# Mutating a minibinder against a heavy-metal-associated domain

The target, a heavy-metal-associated domain-containing protein: MEKLTLKIDGMHCGSCAVGIQMLASQMGGVKSAEVSYDDKKGTFEFDPAKVKKEDIVKAIADLGYTAS

The starting design, a 94-residue minibinder: SPEEKARRIRRDAERTLRQIREIAREMKEKGVPERLRIKLVKKLVRLMNLVYESGSRRLKEEAIRALEEIAKDATEAARELKNKAIGALKKMFQ

Here is the predicted structure of the unmutated complex.
Amino acid sequence: MEKLTLKIDGMHCGSCAVGIQMLASQMGGVKSAEVSYDDKKGTFEFDPAKVKKEDIVKAIADLGYTAS
Amino acid sequence: SPEEKARRIRRDAERTLRQIREIAREMKEKGVPERLRIKLVKKLVRLMNLVYESGSRRLKEEAIRALEEIAKDATEAARELKNKAIGALKKMFQ
Repeated sequence: MEKLTLKIDGMHCGSCAVGIQMLASQMGGVKSAEVSYDDKKGTFEFDPAKVKKEDIVKAIADLGYTAS
Repeated sequence: SPEEKARRIRRDAERTLRQIREIAREMKEKGVPERLRIKLVKKLVRLMNLVYESGSRRLKEEAIRALEEIAKDATEAARELKNKAIGALKKMFQ
């Protein structure tokens, strides 16, 4: 398991954080996703054999946010 | 114009709700592979973003009612995701 913290730009309210958590929770290989609207950050725990950082970043971008 | 923006947002929300219904129906008929669950979440997030952009309590309430209706007959996986979206919508504009 690897742990990744991403800065997330473009969230306008707490519901955006819920959306990112919902998406990540459905991705195979992602064990946990904790997103804080107040901190503008998300922490993801994942199995690198199943999912990569780039996949998580792209999934967040597909929702309309920017993760770095 | 504000009126054109409001009409666009409502039209887009209605289309998104139709897409959510179709995905939920597909999950009931064909199972719940990761691809369909992700597709559903993306549409739920799209709907939440449209409601937020609208600033409309009426559109929020309509979206909640529609999602509740869809969830009544959905698979457990789809219902759980819709309930999370409903929770997020209920917190808007309070």

The site was a largely helical face of the target. G19, M22, L23 and L63 formed a nonpolar middle, with H12, C13 and S15 toward one end, Q26 and M27 toward the other, and acidic D62 along the side. The binder met this face with helices 2 and 4.

Every structure and every effect on binding described here was predicted by computer, and none was measured. Each candidate was built from the template, meaning the best design so far, and compared with it. Mutated positions always belong to the binder.

## M48Q

M48, on helix 2, only grazed the target's S15, G19 and M22. With glutamine there, the candidate scored below the template. Q48 made a hydrogen bond to the backbone of S15, but this may not have repaid the cost of drawing a polar amide out of water.

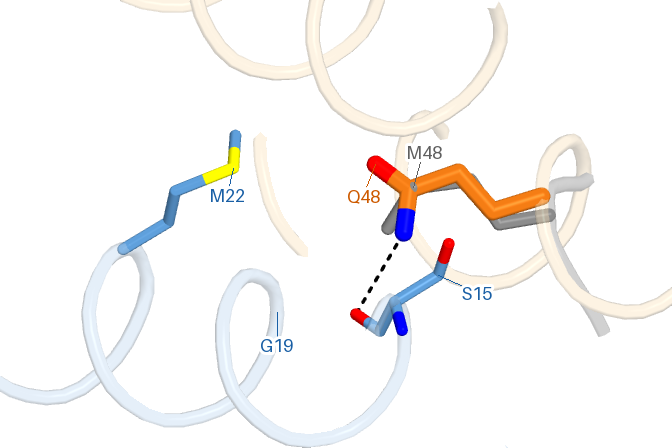
M48Q beside target S15, G19 and M22, with the old side chain in gray, the new one in orange and target residues in blue. Each close-up shows one of several predicted models, with close polar atoms joined by dashes; the text counts only contacts that most of the models share.

## L81H

L81, on helix 4, rested against the target's M22 and Q26. Changing it to histidine lowered predicted affinity. H81 kept both neighbors and hydrogen-bonded to Q26, while binder K42 reached target L23. A polar ring was probably a poorer partner than leucine for the greasy M22.

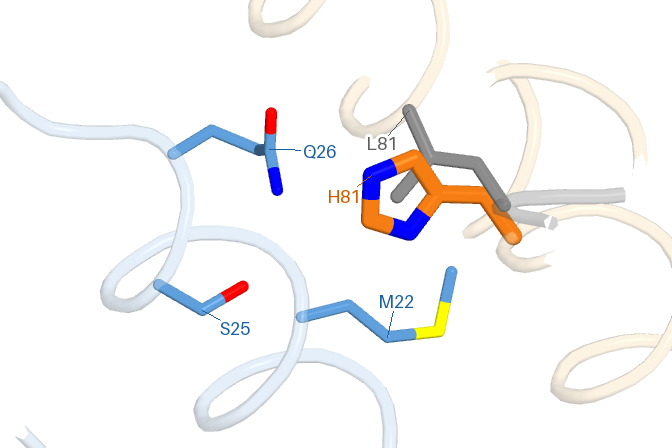
L81H with target M22, S25 and Q26.

## E34Y, V41A and Y52N

These mutations spanned helix 2. E34 had touched target M27 and hydrogen-bonded to the backbone of G28, V41 had sat against M22 and L23, and Y52 had covered C13.

The candidate underperformed badly in silico. Y34 lay on Q26 and M27 without the hydrogen bond, A41 kept only L23, and N52 stayed by C13. Thinner nonpolar packing is a plausible cause, though no single mutation can be blamed.

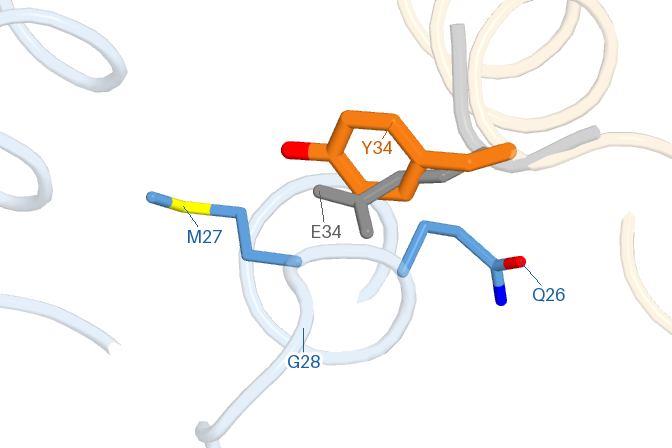
E34Y with target Q26, M27 and G28.

## R15Q

Binder R15, on helix 1, had no lasting contact with the target. Swapping it for glutamine left predicted affinity about level. Q15 also stayed clear of the interface, so the charge here seemed to matter little.

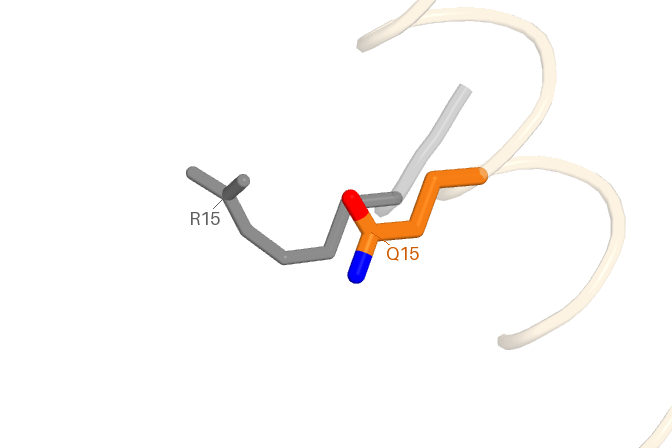
R15Q, with no target residue near enough to draw.

## V41L

This candidate added one carbon to V41, the residue seated against target M22 and L23. Predicted affinity fell sharply. L41 kept those contacts and extended to Q26, but binder R37 stopped packing against Q26 and binder L44 came away from M22. The longer side chain likely crowded a spot that valine already filled.

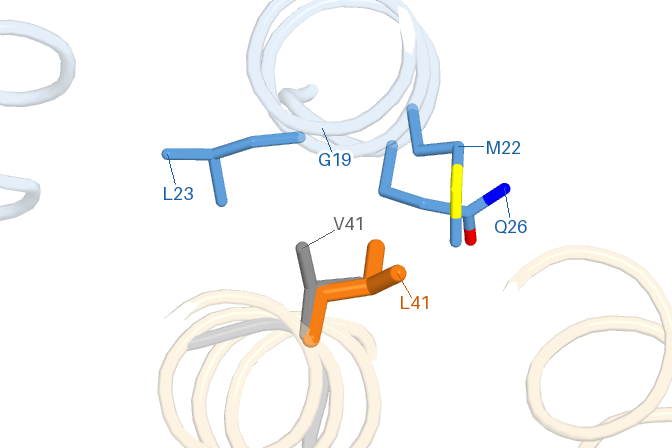
V41L among target G19, M22, L23 and Q26.

## V41F, V45I and M92I

V41 lay against target M22 and L23, and V45, a helical turn along, against G19 and L63. M92, in a loop, just brushed S15.

Together the mutations scored far below the template. The complex could not be modelled with confidence, so the new contacts were unknown. Excess bulk on helix 2 would agree with V41L, but remains a guess.

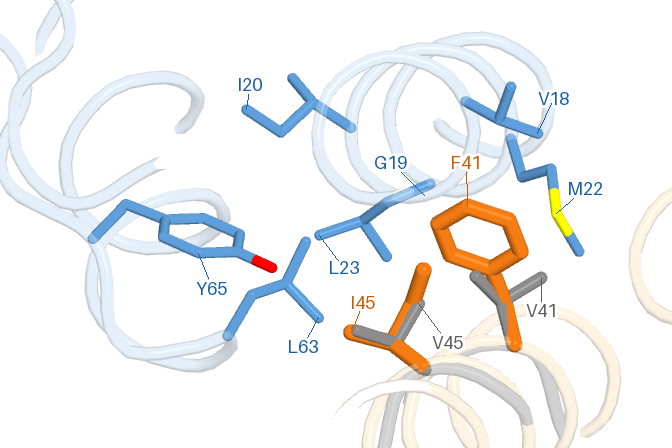
V41F and V45I, with the variant laid onto the earlier design's pose, near target V18, G19, I20, M22, L23, L63 and Y65.

## E34I, R37H and A85I

On helix 2, E34 engaged target M27 and G28, while R37 leaned on Q26 and hydrogen-bonded to it. A85, on helix 4, was marginally in reach of M22.

A steep drop in predicted affinity followed. Again no reliable binding arrangement emerged, leaving no contacts to explain the loss or divide it among the mutations.

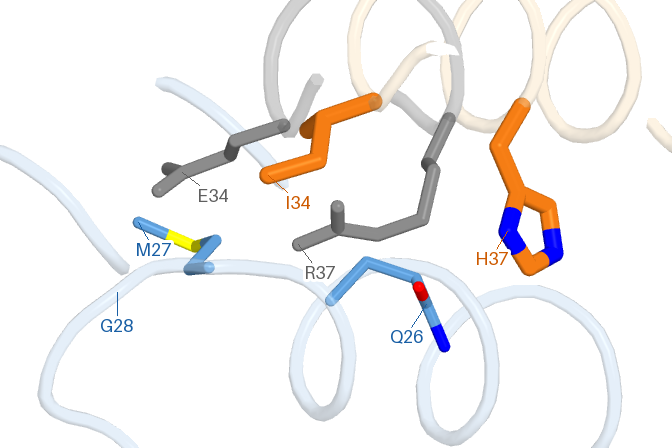
R37H and E34I with target Q26, M27 and G28.

## R37Q, V41A and A85S

Here the mutations replaced R37, the hydrogen-bond partner of target Q26; V41, against M22 and L23; and A85, at the fringe of M22.

This candidate underperformed the template by a wide margin in silico. Q37 touched Q26 without bonding to it, A41 lost M22, and S85 remained peripheral. Both candidates carrying V41A had fared very poorly, suggesting that alanine underfilled the position, although it was never tested alone.

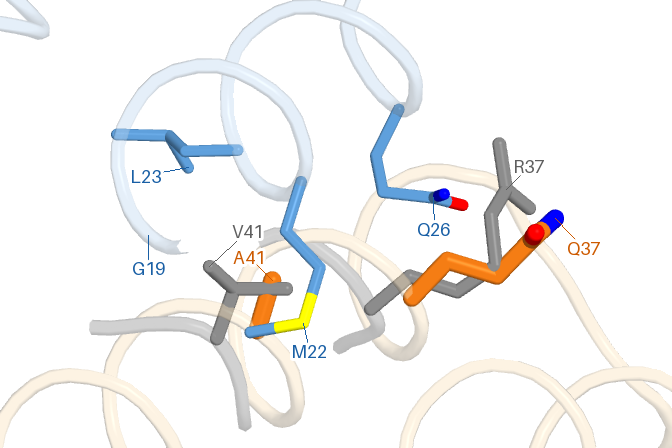
V41A and R37Q with target G19, M22, L23 and Q26.

## Y52F

Y52 covered the target's C13 at one end of the site. With phenylalanine in its place, the candidate scored on a par with the template. F52 made the same contact, implying that the ring did the packing and the hydroxyl added little.

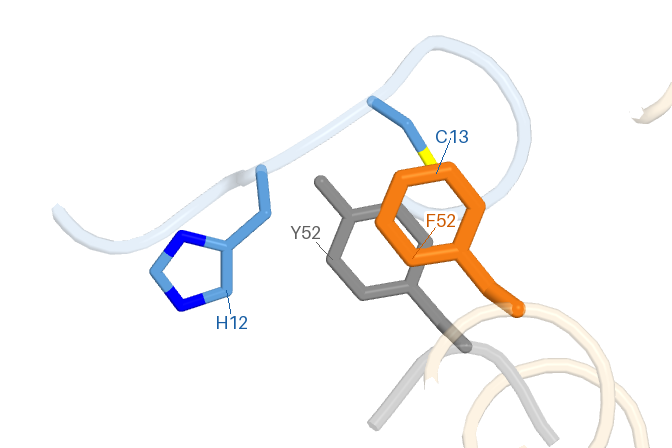
Y52F beside target H12 and C13.

## L44W

L44, on helix 2, bordered the target's M22. Tryptophan there underperformed in silico. W44 still touched M22, and binder A88 gained a backbone hydrogen bond to target S15. The contacts did not explain the decline, though the large ring may have been awkward to accommodate.

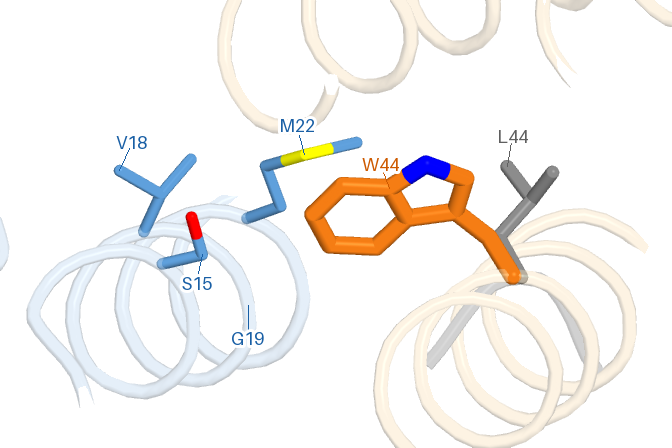
L44W with target S15, V18, G19 and M22.

## I38Q, L81Q and A88Y

I38, on helix 2, met target L23. On helix 4, L81 met M22 and Q26, and A88 met V18.

The combination scored far below the template. Q38 held on to L23, but Q81 lost M22. Y88 spread over G14, S15 and V18 and hydrogen-bonded to the S15 backbone, and binder N49 also bonded to S15. Putting amides in two nonpolar positions may have outweighed these gains, or the tyrosine may itself have been too large.

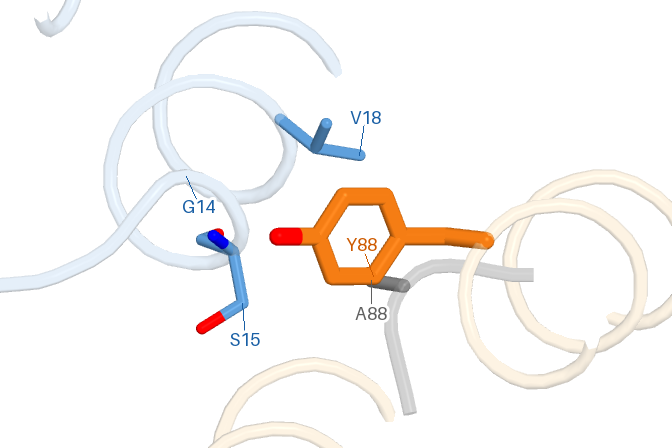
A88Y with target G14, S15 and V18.

## A88S

A88 pointed its methyl group at the target's V18. Predicted affinity hardly moved when it became serine. S88 only skimmed S15 and V18, so close packing at this edge appeared to be optional.

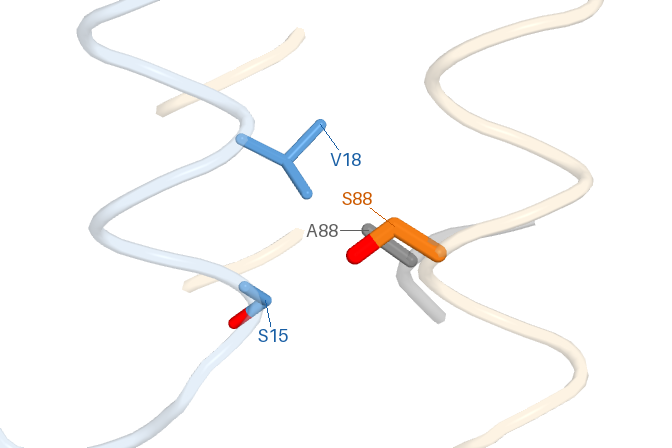
A88S near target S15 and V18.

## E3L, K30E and N49Q

E3 and K30, on helix 1, made no consistent contact with the target. N49, on helix 2, fell just short of firm contact with target L63 and Y65.

The candidate outperformed the template in silico and replaced it, carrying all three mutations forward. Q49 hydrogen-bonded to Y65 and to the backbone of L63. Binder M48 settled against target S15, and A88 formed a backbone hydrogen bond to that serine. Glutamine's extra reach is the likeliest explanation, since L3 and E30 stayed off the interface, but its contribution was not isolated.

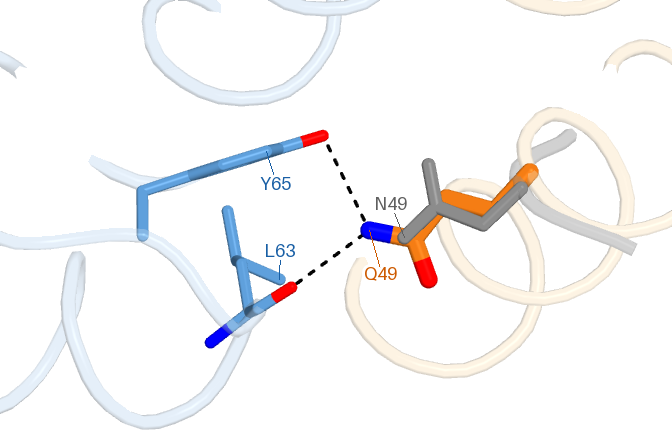
N49Q with target L63 and Y65.

## E34M

E34 still touched target M27 and hydrogen-bonded to the G28 backbone. Methionine scored about the same and was not kept.

M34 only brushed L23, Q26 and M27, and the binder shifted. Its I38 reached target D62, and V41 took over G19 and L63 from V45, while the salt bridge from binder K42 to D62 disappeared. Gains and losses may have roughly cancelled.

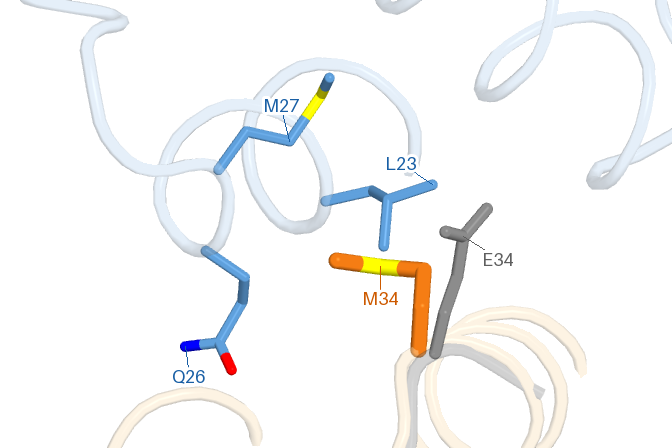
E34M with target L23, Q26 and M27, with the old binder laid onto the new pose.

## L81V, A85E and A88M

All three positions lay on helix 4. L81 contacted target M22 and Q26, A85 grazed M22, and A88 touched V18 and bonded through its backbone to S15.

Predicted affinity plunged. V81 lost M22 and scarcely reached Q26, and binder K84 also left M22. E85 pressed against that methionine, while M88 touched it and V18 but lost the hydrogen bond. Trading leucine for a carboxylate beside a nonpolar side chain could have been costly, though the effects cannot be separated.

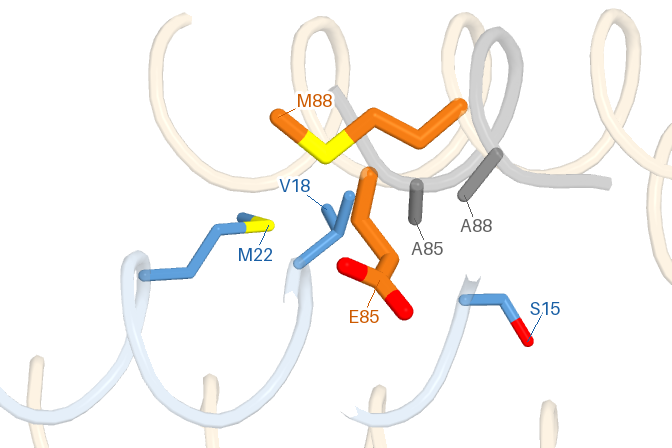
A88M and A85E with target S15, V18 and M22.

## A85M

This time A85, at the margin of target M22, was mutated alone. Predicted affinity rose, and the candidate became the template.

M85 lay directly against M22. Binder M48 picked up target C16, while binder L44 let go of M22. A long, flexible, uncharged side chain probably filled space that alanine had left open. Isoleucine, serine and glutamate had appeared here only alongside other mutations, so their own effects remained unknown.

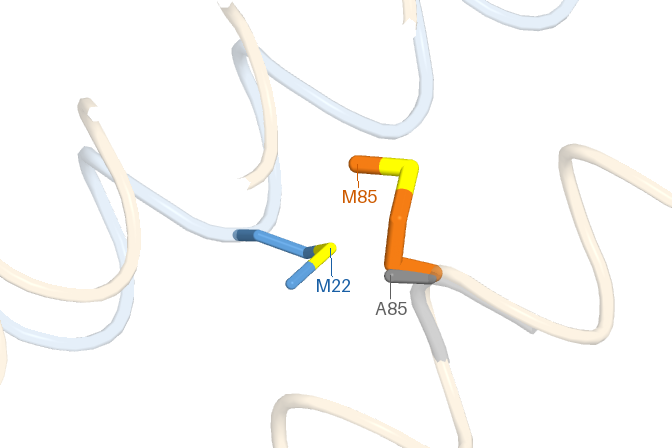
A85M beside target M22.

## T75V

T75 sat in a binder loop without regular target contact. Valine scored neither clearly above nor below the template and was not adopted. V75 made no lasting contact either, consistent with a position that had little bearing on the interface.

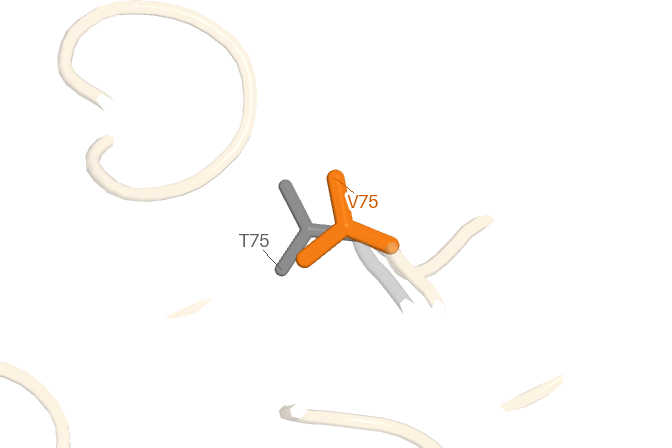
T75V, with no target residue close enough to show.

## I23V

Binder I23 lay on helix 1, off the interface. Shortening it to valine made no real difference to predicted affinity, and the template stood. V23 stayed away from the target. Binder M48 lost target C16, which suggests that this contact was a minor one.

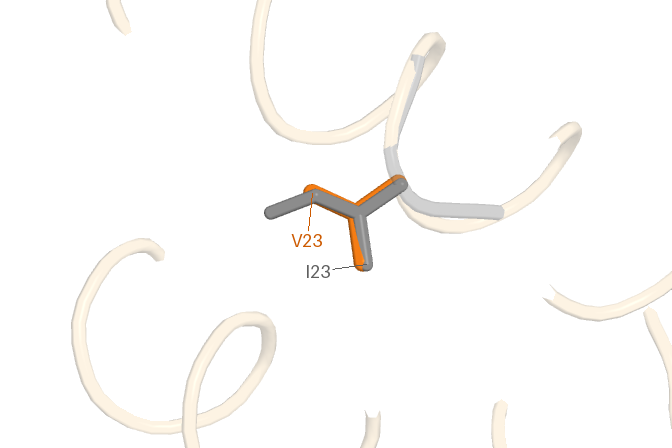
I23V, with no target residue within drawing range.

## The final design

The best design overall was the A85M candidate, which also carried E3L, K30E and N49Q. It scored far above the starting design, and its interface was predicted with confidence.

Its sequence: SPLEKARRIRRDAERTLRQIREIAREMKEEGVPERLRIKLVKKLVRLMQLVYESGSRRLKEEAIRALEEIAKDATEAARELKNKMIGALKKMFQ

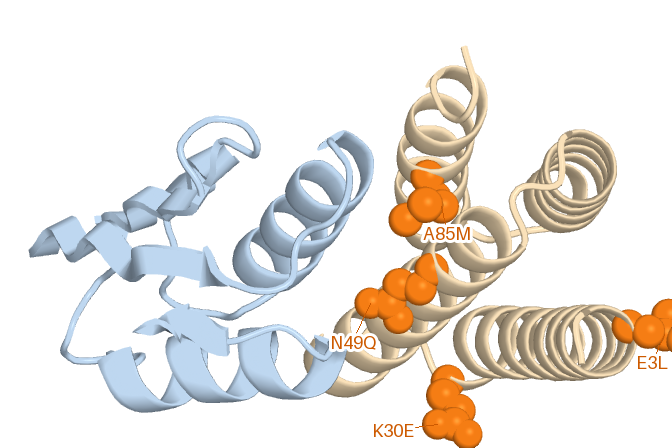
The final complex, with the target in pale blue, the binder in pale orange and side chains that differ from the start as orange spheres.

## What this target wants from a binder

The predictions favor well-fitted nonpolar side chains around the target's M22 and L23. Binder V41 looked especially sensitive to size: leucine alone was very costly, and every combination containing alanine or phenylalanine there did poorly. Leucine at 81 and methionine at 85 covered M22 from helix 4. On helix 2, I38 met L23 and M27, V45 met G19 and L63, and methionine was preferred to glutamine at 48, by S15.

Around that core, the favored design placed polar side chains long enough to reach their partners: binder R37 to target Q26, K42 to D62, and Q49 to Y65 and the L63 backbone. None was tested alone. The edges were more forgiving, accepting tyrosine or phenylalanine at 52, alanine or serine at 88, and glutamate or methionine at 34.

The predictions argue against extra bulk at binder positions 41 and 44, and against polar replacements at 48 and 81, where even a new hydrogen bond came with lower computed affinity.